The target is the TrbG/VirB9 family P-type conjugative transfer protein of Xylella fastidiosa, possibly just one domain of it.

Target sequence: DYVVSGSARWKPVRVYNDGRKTIIEMPSKMQQSEAPALLVVHKDASLFKDDETQMVNYRVQDARYIVDTIFDKAILVSGVGSSQQKVTITRGN

Starting nanobody, numbered sequentially along the chain: QVQLVETGGGSVQAGDSLTLSCAASERNVIIIKLGWYRQVPGKEREPVAALEVFLDKTNYADSVEGRFTISRDNAKNTMYLRMSSLKPEDTAVYYCAANVLIRQGKSWIYWGQGTQVTVSS

All complexes were modeled, so both structures and binding outcomes are predictions rather than measurements.

The first variant was D56P+L101R. The binder's D56, in CDR2, grazed target K86, and its L101, in CDR3, lay against target M55. In short, the prediction was much worse binding. The complex could not be modeled with confidence. Arginine may have suited the greasy methionine poorly, or proline may have strained CDR2.

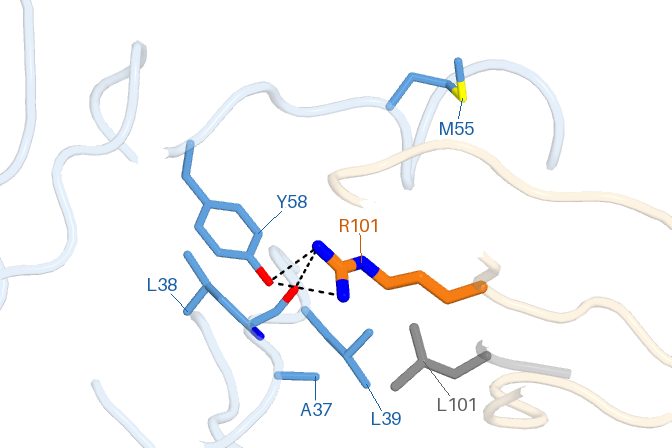
L101R near target L39, M55 and Y58, with the old side chain gray, the new one orange and target residues blue. Throughout, dashed lines are the polar contacts of just the one model drawn; the discussion ignores those that don't recur across predictions.

E52D+K106N also went into the starting design. The binder's E52, in CDR2, sat against the target's own E52 and hydrogen-bonded to target T53, while K106 in CDR3 brushed target M55. Binding was expected to fall. No reliable pose emerged, but aspartate would have kept a negative charge beside an acidic neighbor, with less reach for the hydrogen bond.

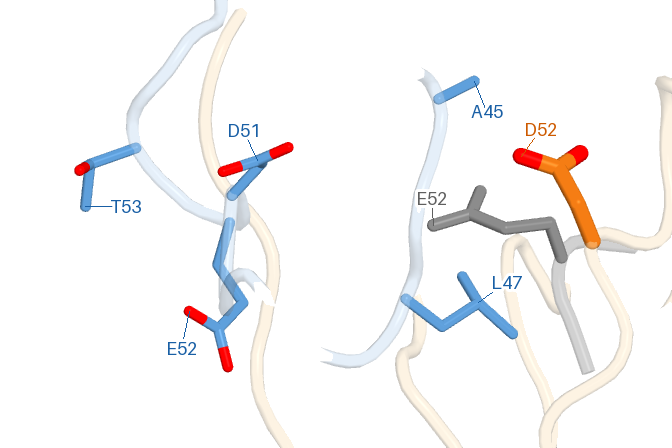
E52D with target D51, E52 and T53.

Next came F54A+D56Y, both in CDR2. F54 nestled among target L39, I75, V77, Q84 and K86, with a backbone hydrogen bond to K86, which D56 only skimmed. With this pair in place, the modeled binder held the target far less well. Its placement became uncertain, perhaps because alanine left a largely hydrophobic patch uncovered.

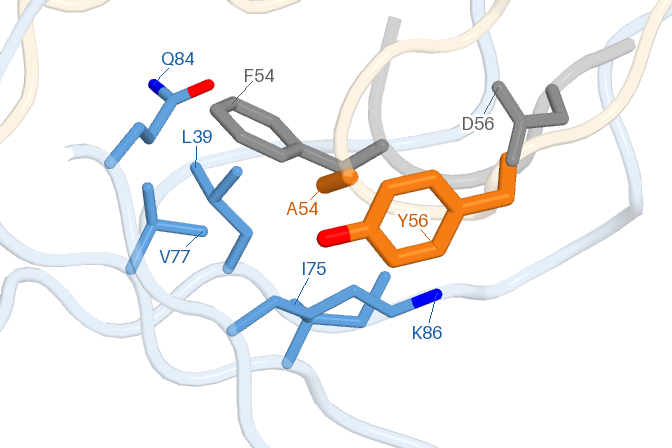
F54A+D56Y with target L39, I75, V77, Q84 and K86.

V29L+F54S changed the same phenylalanine along with a CDR1 valine at the fringe of target V80. The short version was a large predicted loss of binding. There was no trustworthy pose to inspect, though a small, polar serine seemed a poor partner for the aliphatic side chains around the ring.

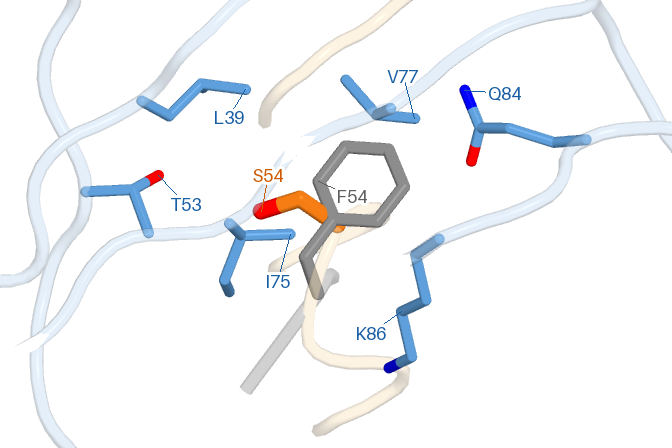
F54S with target L39, I75, V77 and K86.

F54A+K57F removed the ring from that patch and added one at CDR2 position 57, where lysine had no persistent target contact. The model expected binding to fall steeply. Again it found no convincing arrangement, so an aromatic elsewhere in the loop apparently could not stand in for F54.

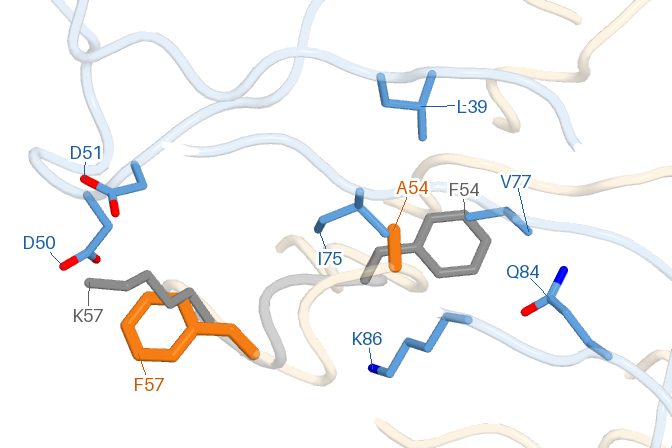
F54A+K57F with target D50, D51, L39, I75 and V77.

F54N+R103Q put an amide on the patch and replaced a CDR3 arginine that lightly touched target M55. So altered, the binder was predicted to bind much more weakly, and its pose was unresolved. Every substitution of F54 had come with a second mutation, but together they suggested that small or polar residues did not suit the site.

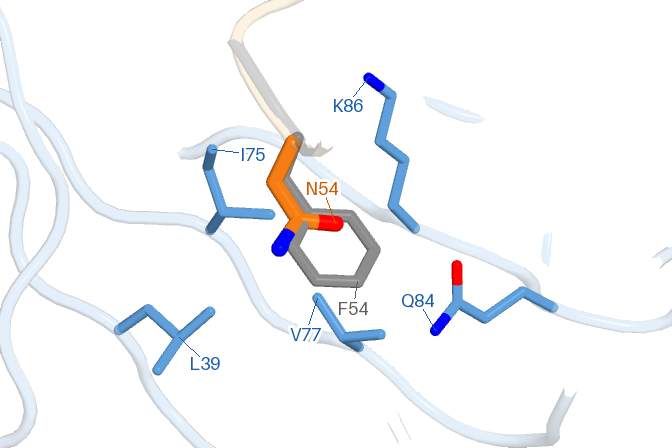
F54N with target L39, I75, V77, Q84 and K86.

E26D+E52K shortened a CDR1 residue with no lasting target contact and reversed the charge on the glutamate beside target E52 and T53. The prediction here was better binding. K52 formed a salt bridge with target E52 and a hydrogen bond to the backbone of target D51. The binder's N59 gained a hydrogen bond to target D50, while its N28 left target V80. Since D26 still made no steady contact, the likely cause was a positive charge meeting the target's acidic D50, D51 and E52. This became the best design so far, and both mutations were carried forward.

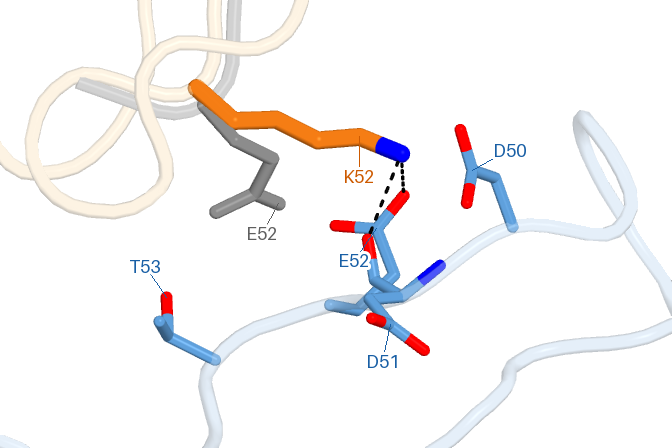
E52K with target D50, D51, E52 and T53.

On that background, K33R+K52E changed two lysines, in CDR1 and CDR2, that both formed salt bridges with target E52. Binding was expected to drop sharply. The binder shifted, with R33 pairing with target D50 and the restored glutamate moving to target L47 and Q54. The binder's L55 lost its hold on target D51 through T53. Returning an acid to this acidic stretch probably drove the rearrangement.

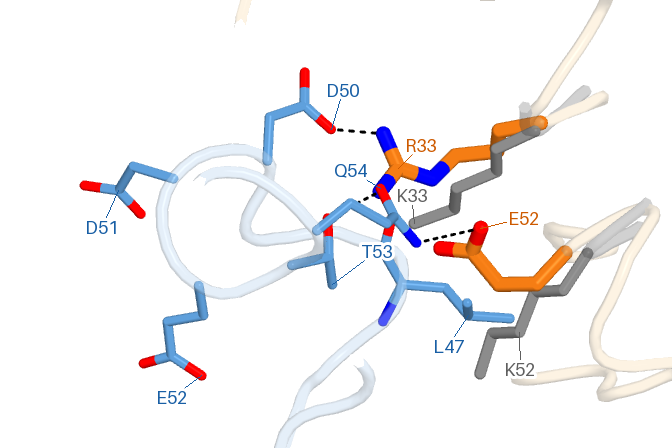
K33R+K52E with target L47, D50, E52, T53 and Q54.

R103W+S107F placed aromatics at two CDR3 positions that had only glanced off target M55. With these in place, modeled binding was far weaker. W103 found no steady partner, and F107 just reached target D50 and T53. The pose moved, breaking K33's salt bridge and K52's hydrogen bond to the target backbone, so the added bulk seemed to displace useful contacts.

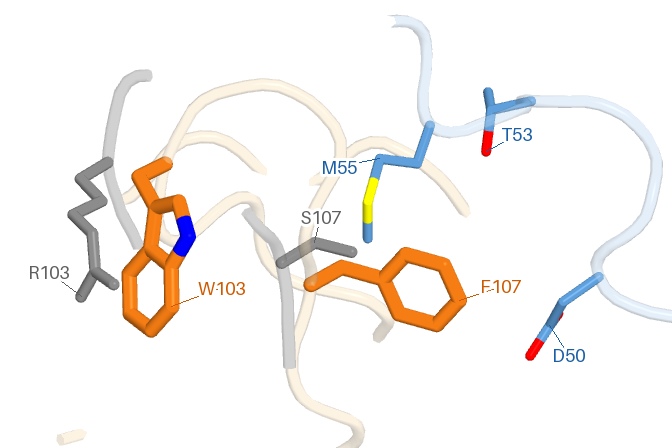
R103W+S107F with target D50, T53 and M55.

R27Y+A50P altered a CDR1 arginine at the edge of target V80 and G81 and a CDR2 alanine resting against target F48. The forecast was much worse binding. No dependable pose was obtained. Proline lacks a backbone NH and may have disturbed the strand carrying position 50, though the tyrosine could not be excluded.

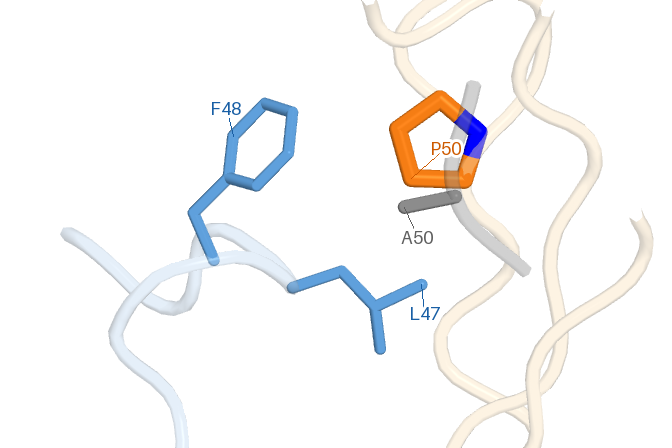
A50P with target L47 and F48.

In I32L+N59F, the CDR1 isoleucine had contacted target L39, and the CDR2 asparagine had leaned on target F48 while hydrogen-bonding to target D50. The model expected a large fall in binding and could not settle the complex. Phenylalanine could not have kept that side-chain hydrogen bond, and leucine's different branching may also have mattered.

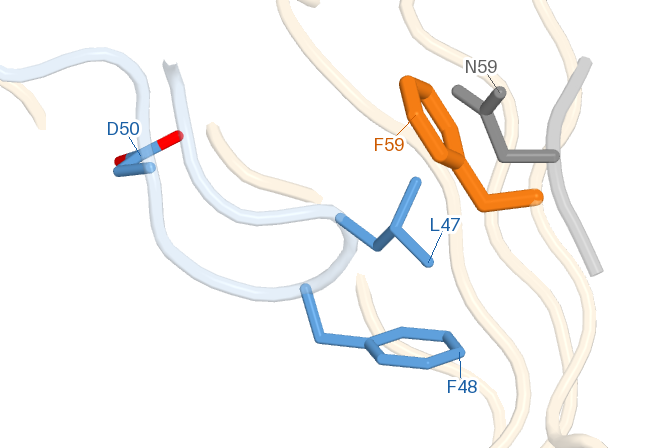
N59F with target L47, F48 and D50.

L101K+G105A changed two CDR3 residues. The leucine now lay against target A37 and M55, and the glycine skirted target M55, V56 and Y58. This binder was predicted to bind far worse, with no credible pose. As with the earlier arginine at 101, a charge on a nonpolar surface was a plausible culprit, although neither was tested alone.

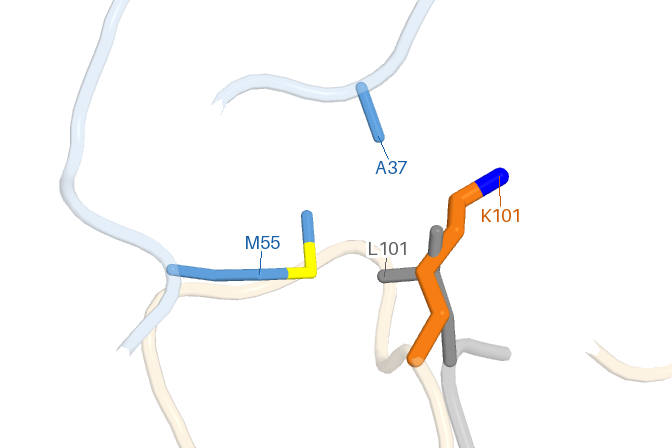
L101K with target A37 and M55.

F54L+Q104P exchanged the ring on the hydrophobic patch and a CDR3 glutamine that lay against target Y58 and hydrogen-bonded to its backbone. In brief, predicted binding improved. L54 touched fewer residues but retained target V77 and the backbone hydrogen bond to target K86. P104 met target A37, and the binder's K57 came against target D51. Leucine presumably preserved enough hydrophobic cover, where alanine, serine and asparagine had not, and proline may have steadied CDR3. The credit could not be divided, and both joined the best design so far.

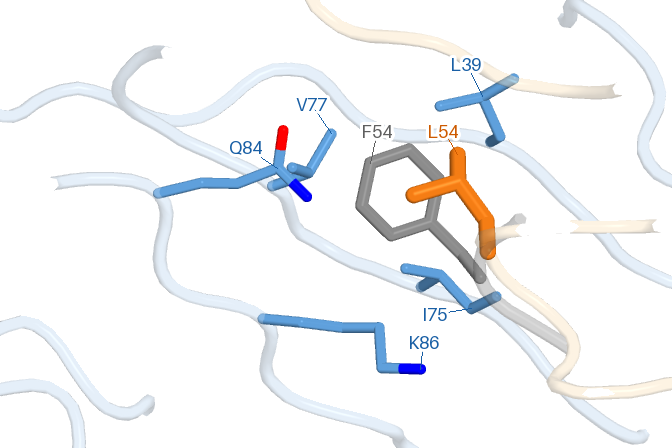
F54L with target L39, I75, V77, Q84 and K86.

L101I+G105K followed, replacing the leucine against target M55 and the glycine that grazed target M55 and Y58. Binding was expected to rise. K105 lay along target Y58 and hydrogen-bonded to its backbone, and P104 traded target A37 for a backbone hydrogen bond to Y58. I101 stayed nonpolar but only brushed target A37, L39 and V77. Elsewhere, the binder's I30 reached target S78. The firmer grip on Y58 was the likeliest explanation, though neither mutation was isolated. Both were kept in the best design so far.

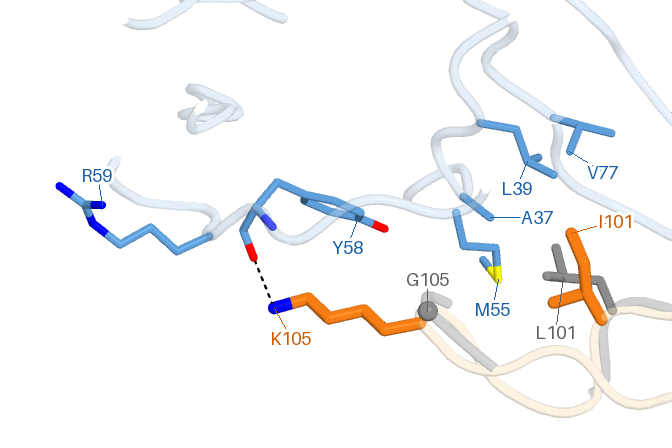
L101I+G105K with target A37, L39, M55, Y58 and V77.

K33R+K52E was then tried in this newer background, where both lysines still paired with target E52. With it in place, the binder was predicted to bind worse. R33 made only marginal contact, and the glutamate, despite a hydrogen bond to target T53, sat close to the like charge of target E52. The binder's K57 lost its salt bridge to target D51, and its N59 lost the hydrogen bond to target D50. Repulsion plausibly loosened this whole polar network.

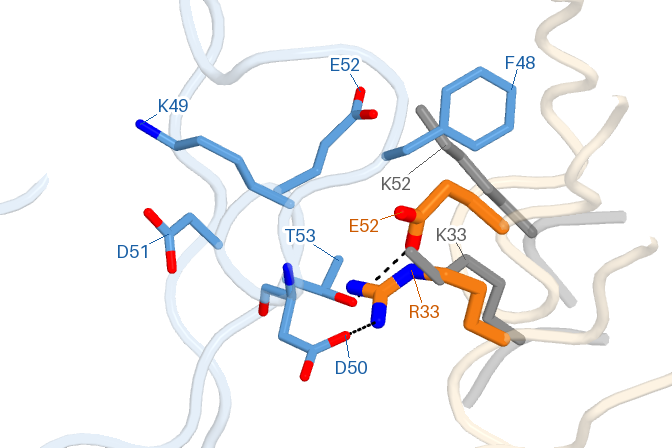
K33R+K52E with target D50, D51, E52 and T53.

I30R+I32T replaced two CDR1 isoleucines, the first spanning target V77, S78 and G79 and the second touching target L39. The upshot was a large predicted loss of binding. R30 kept only V77, and T32 had no stable contact. New backbone hydrogen bonds from the binder's V29 and I31 to target G81 and Q84 apparently did not repay the lost hydrophobic packing.

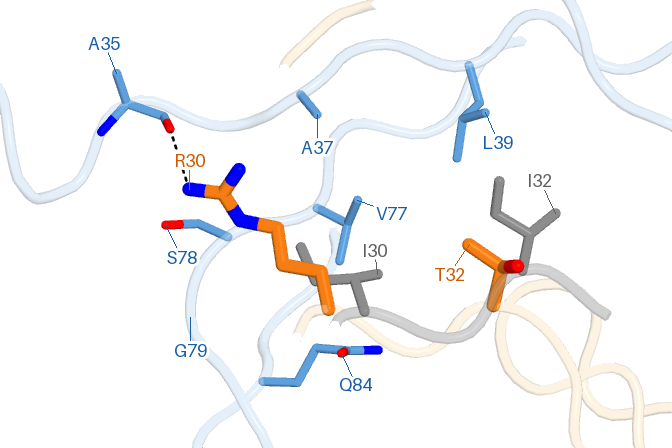
I30R+I32T with target L39, V77, S78 and G79.

K33N+K106W changed the CDR1 lysine paired with target E52 and the CDR3 lysine on the margin of target M55. The model expected binding to decline. N33 merely skimmed target E52 and T53, and W106 remained as peripheral as its predecessor. The missing salt bridge was the simplest explanation.

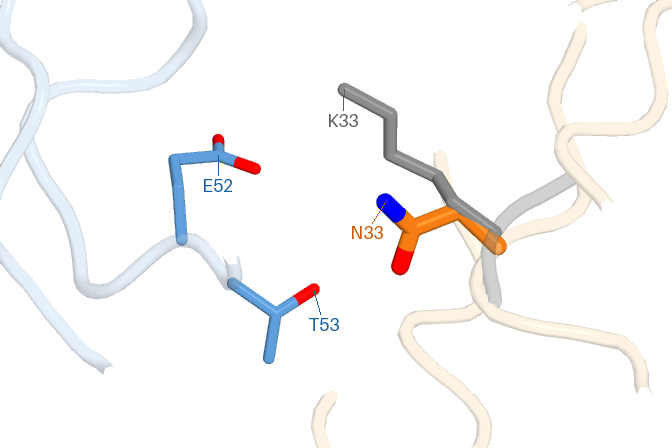
K33N with target E52 and T53.

A50Y+P104M enlarged the alanine against target F48 and replaced the proline whose backbone bonded to target Y58. With these two, modeled binding was weaker. Y50 still lay against F48, while M104 turned to target A35, P36 and A37 and gave up the hydrogen bond. The binder's I30 also left target S78. Losing proline's constraint may have let CDR3 drift, though the tyrosine could have contributed.

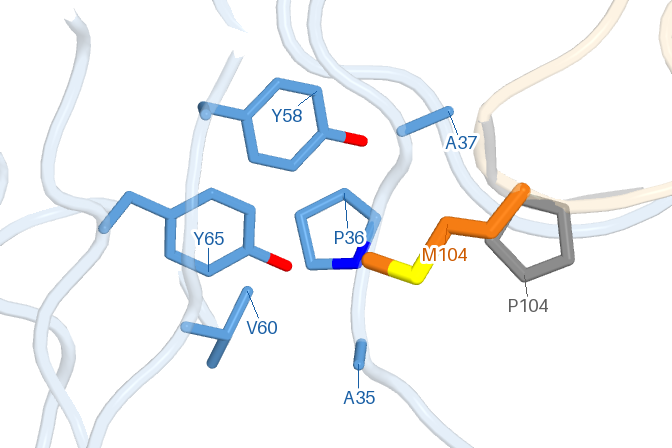
P104M with target A35, P36, A37 and Y58.

The best design overall therefore carried E26D+E52K+F54L+L101I+Q104P+G105K. It was predicted to bind far better than the starting nanobody, with a confidently modeled interface.

Final sequence: QVQLVETGGGSVQAGDSLTLSCAASDRNVIIIKLGWYRQVPGKEREPVAALKVLLDKTNYADSVEGRFTISRDNAKNTMYLRMSSLKPEDTAVYYCAANVIIRPKKSWIYWGQGTQVTVSS

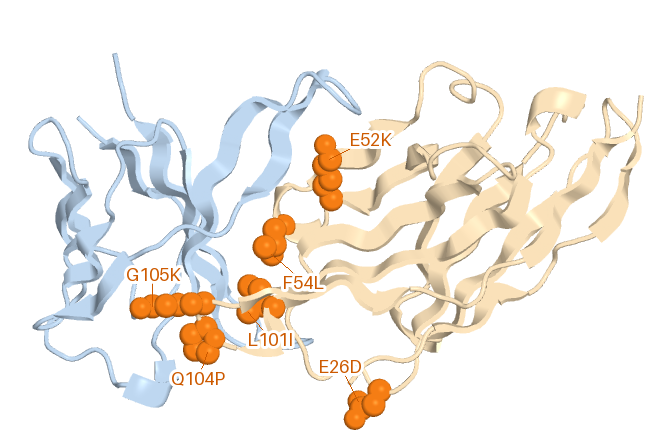
The final complex, with the target pale blue, the binder pale orange and side chains that differ from the start as orange spheres.

The predictions favored a binder that met the target's acidic D50, D51 and E52 with positive charge. Lysines at binder positions 33 and 52 paired with E52, lysine at 57 paired with D50 and D51, and asparagine at 59 hydrogen-bonded to D50. They also favored hydrophobic cover over target L39, V41, I75 and V77, supplied by isoleucines at binder 30 and 32 and leucines at 54 and 55, with binder D56 pairing with target K86 alongside. Target F48 was met by the binder's P47, A50 and N59. In CDR3, the preferred combination was a nonpolar residue at 101 with proline at 104 and lysine at 105 holding target Y58.

The models disfavored variants with an acid at binder position 52, a small or polar residue at 54, polar replacements at 30 and 32, a positive charge at 101, or added aromatic bulk at 103 and 107. Because mutations always came in pairs, these preferences were inferences, best supported at 52 and 54, where several variants agreed.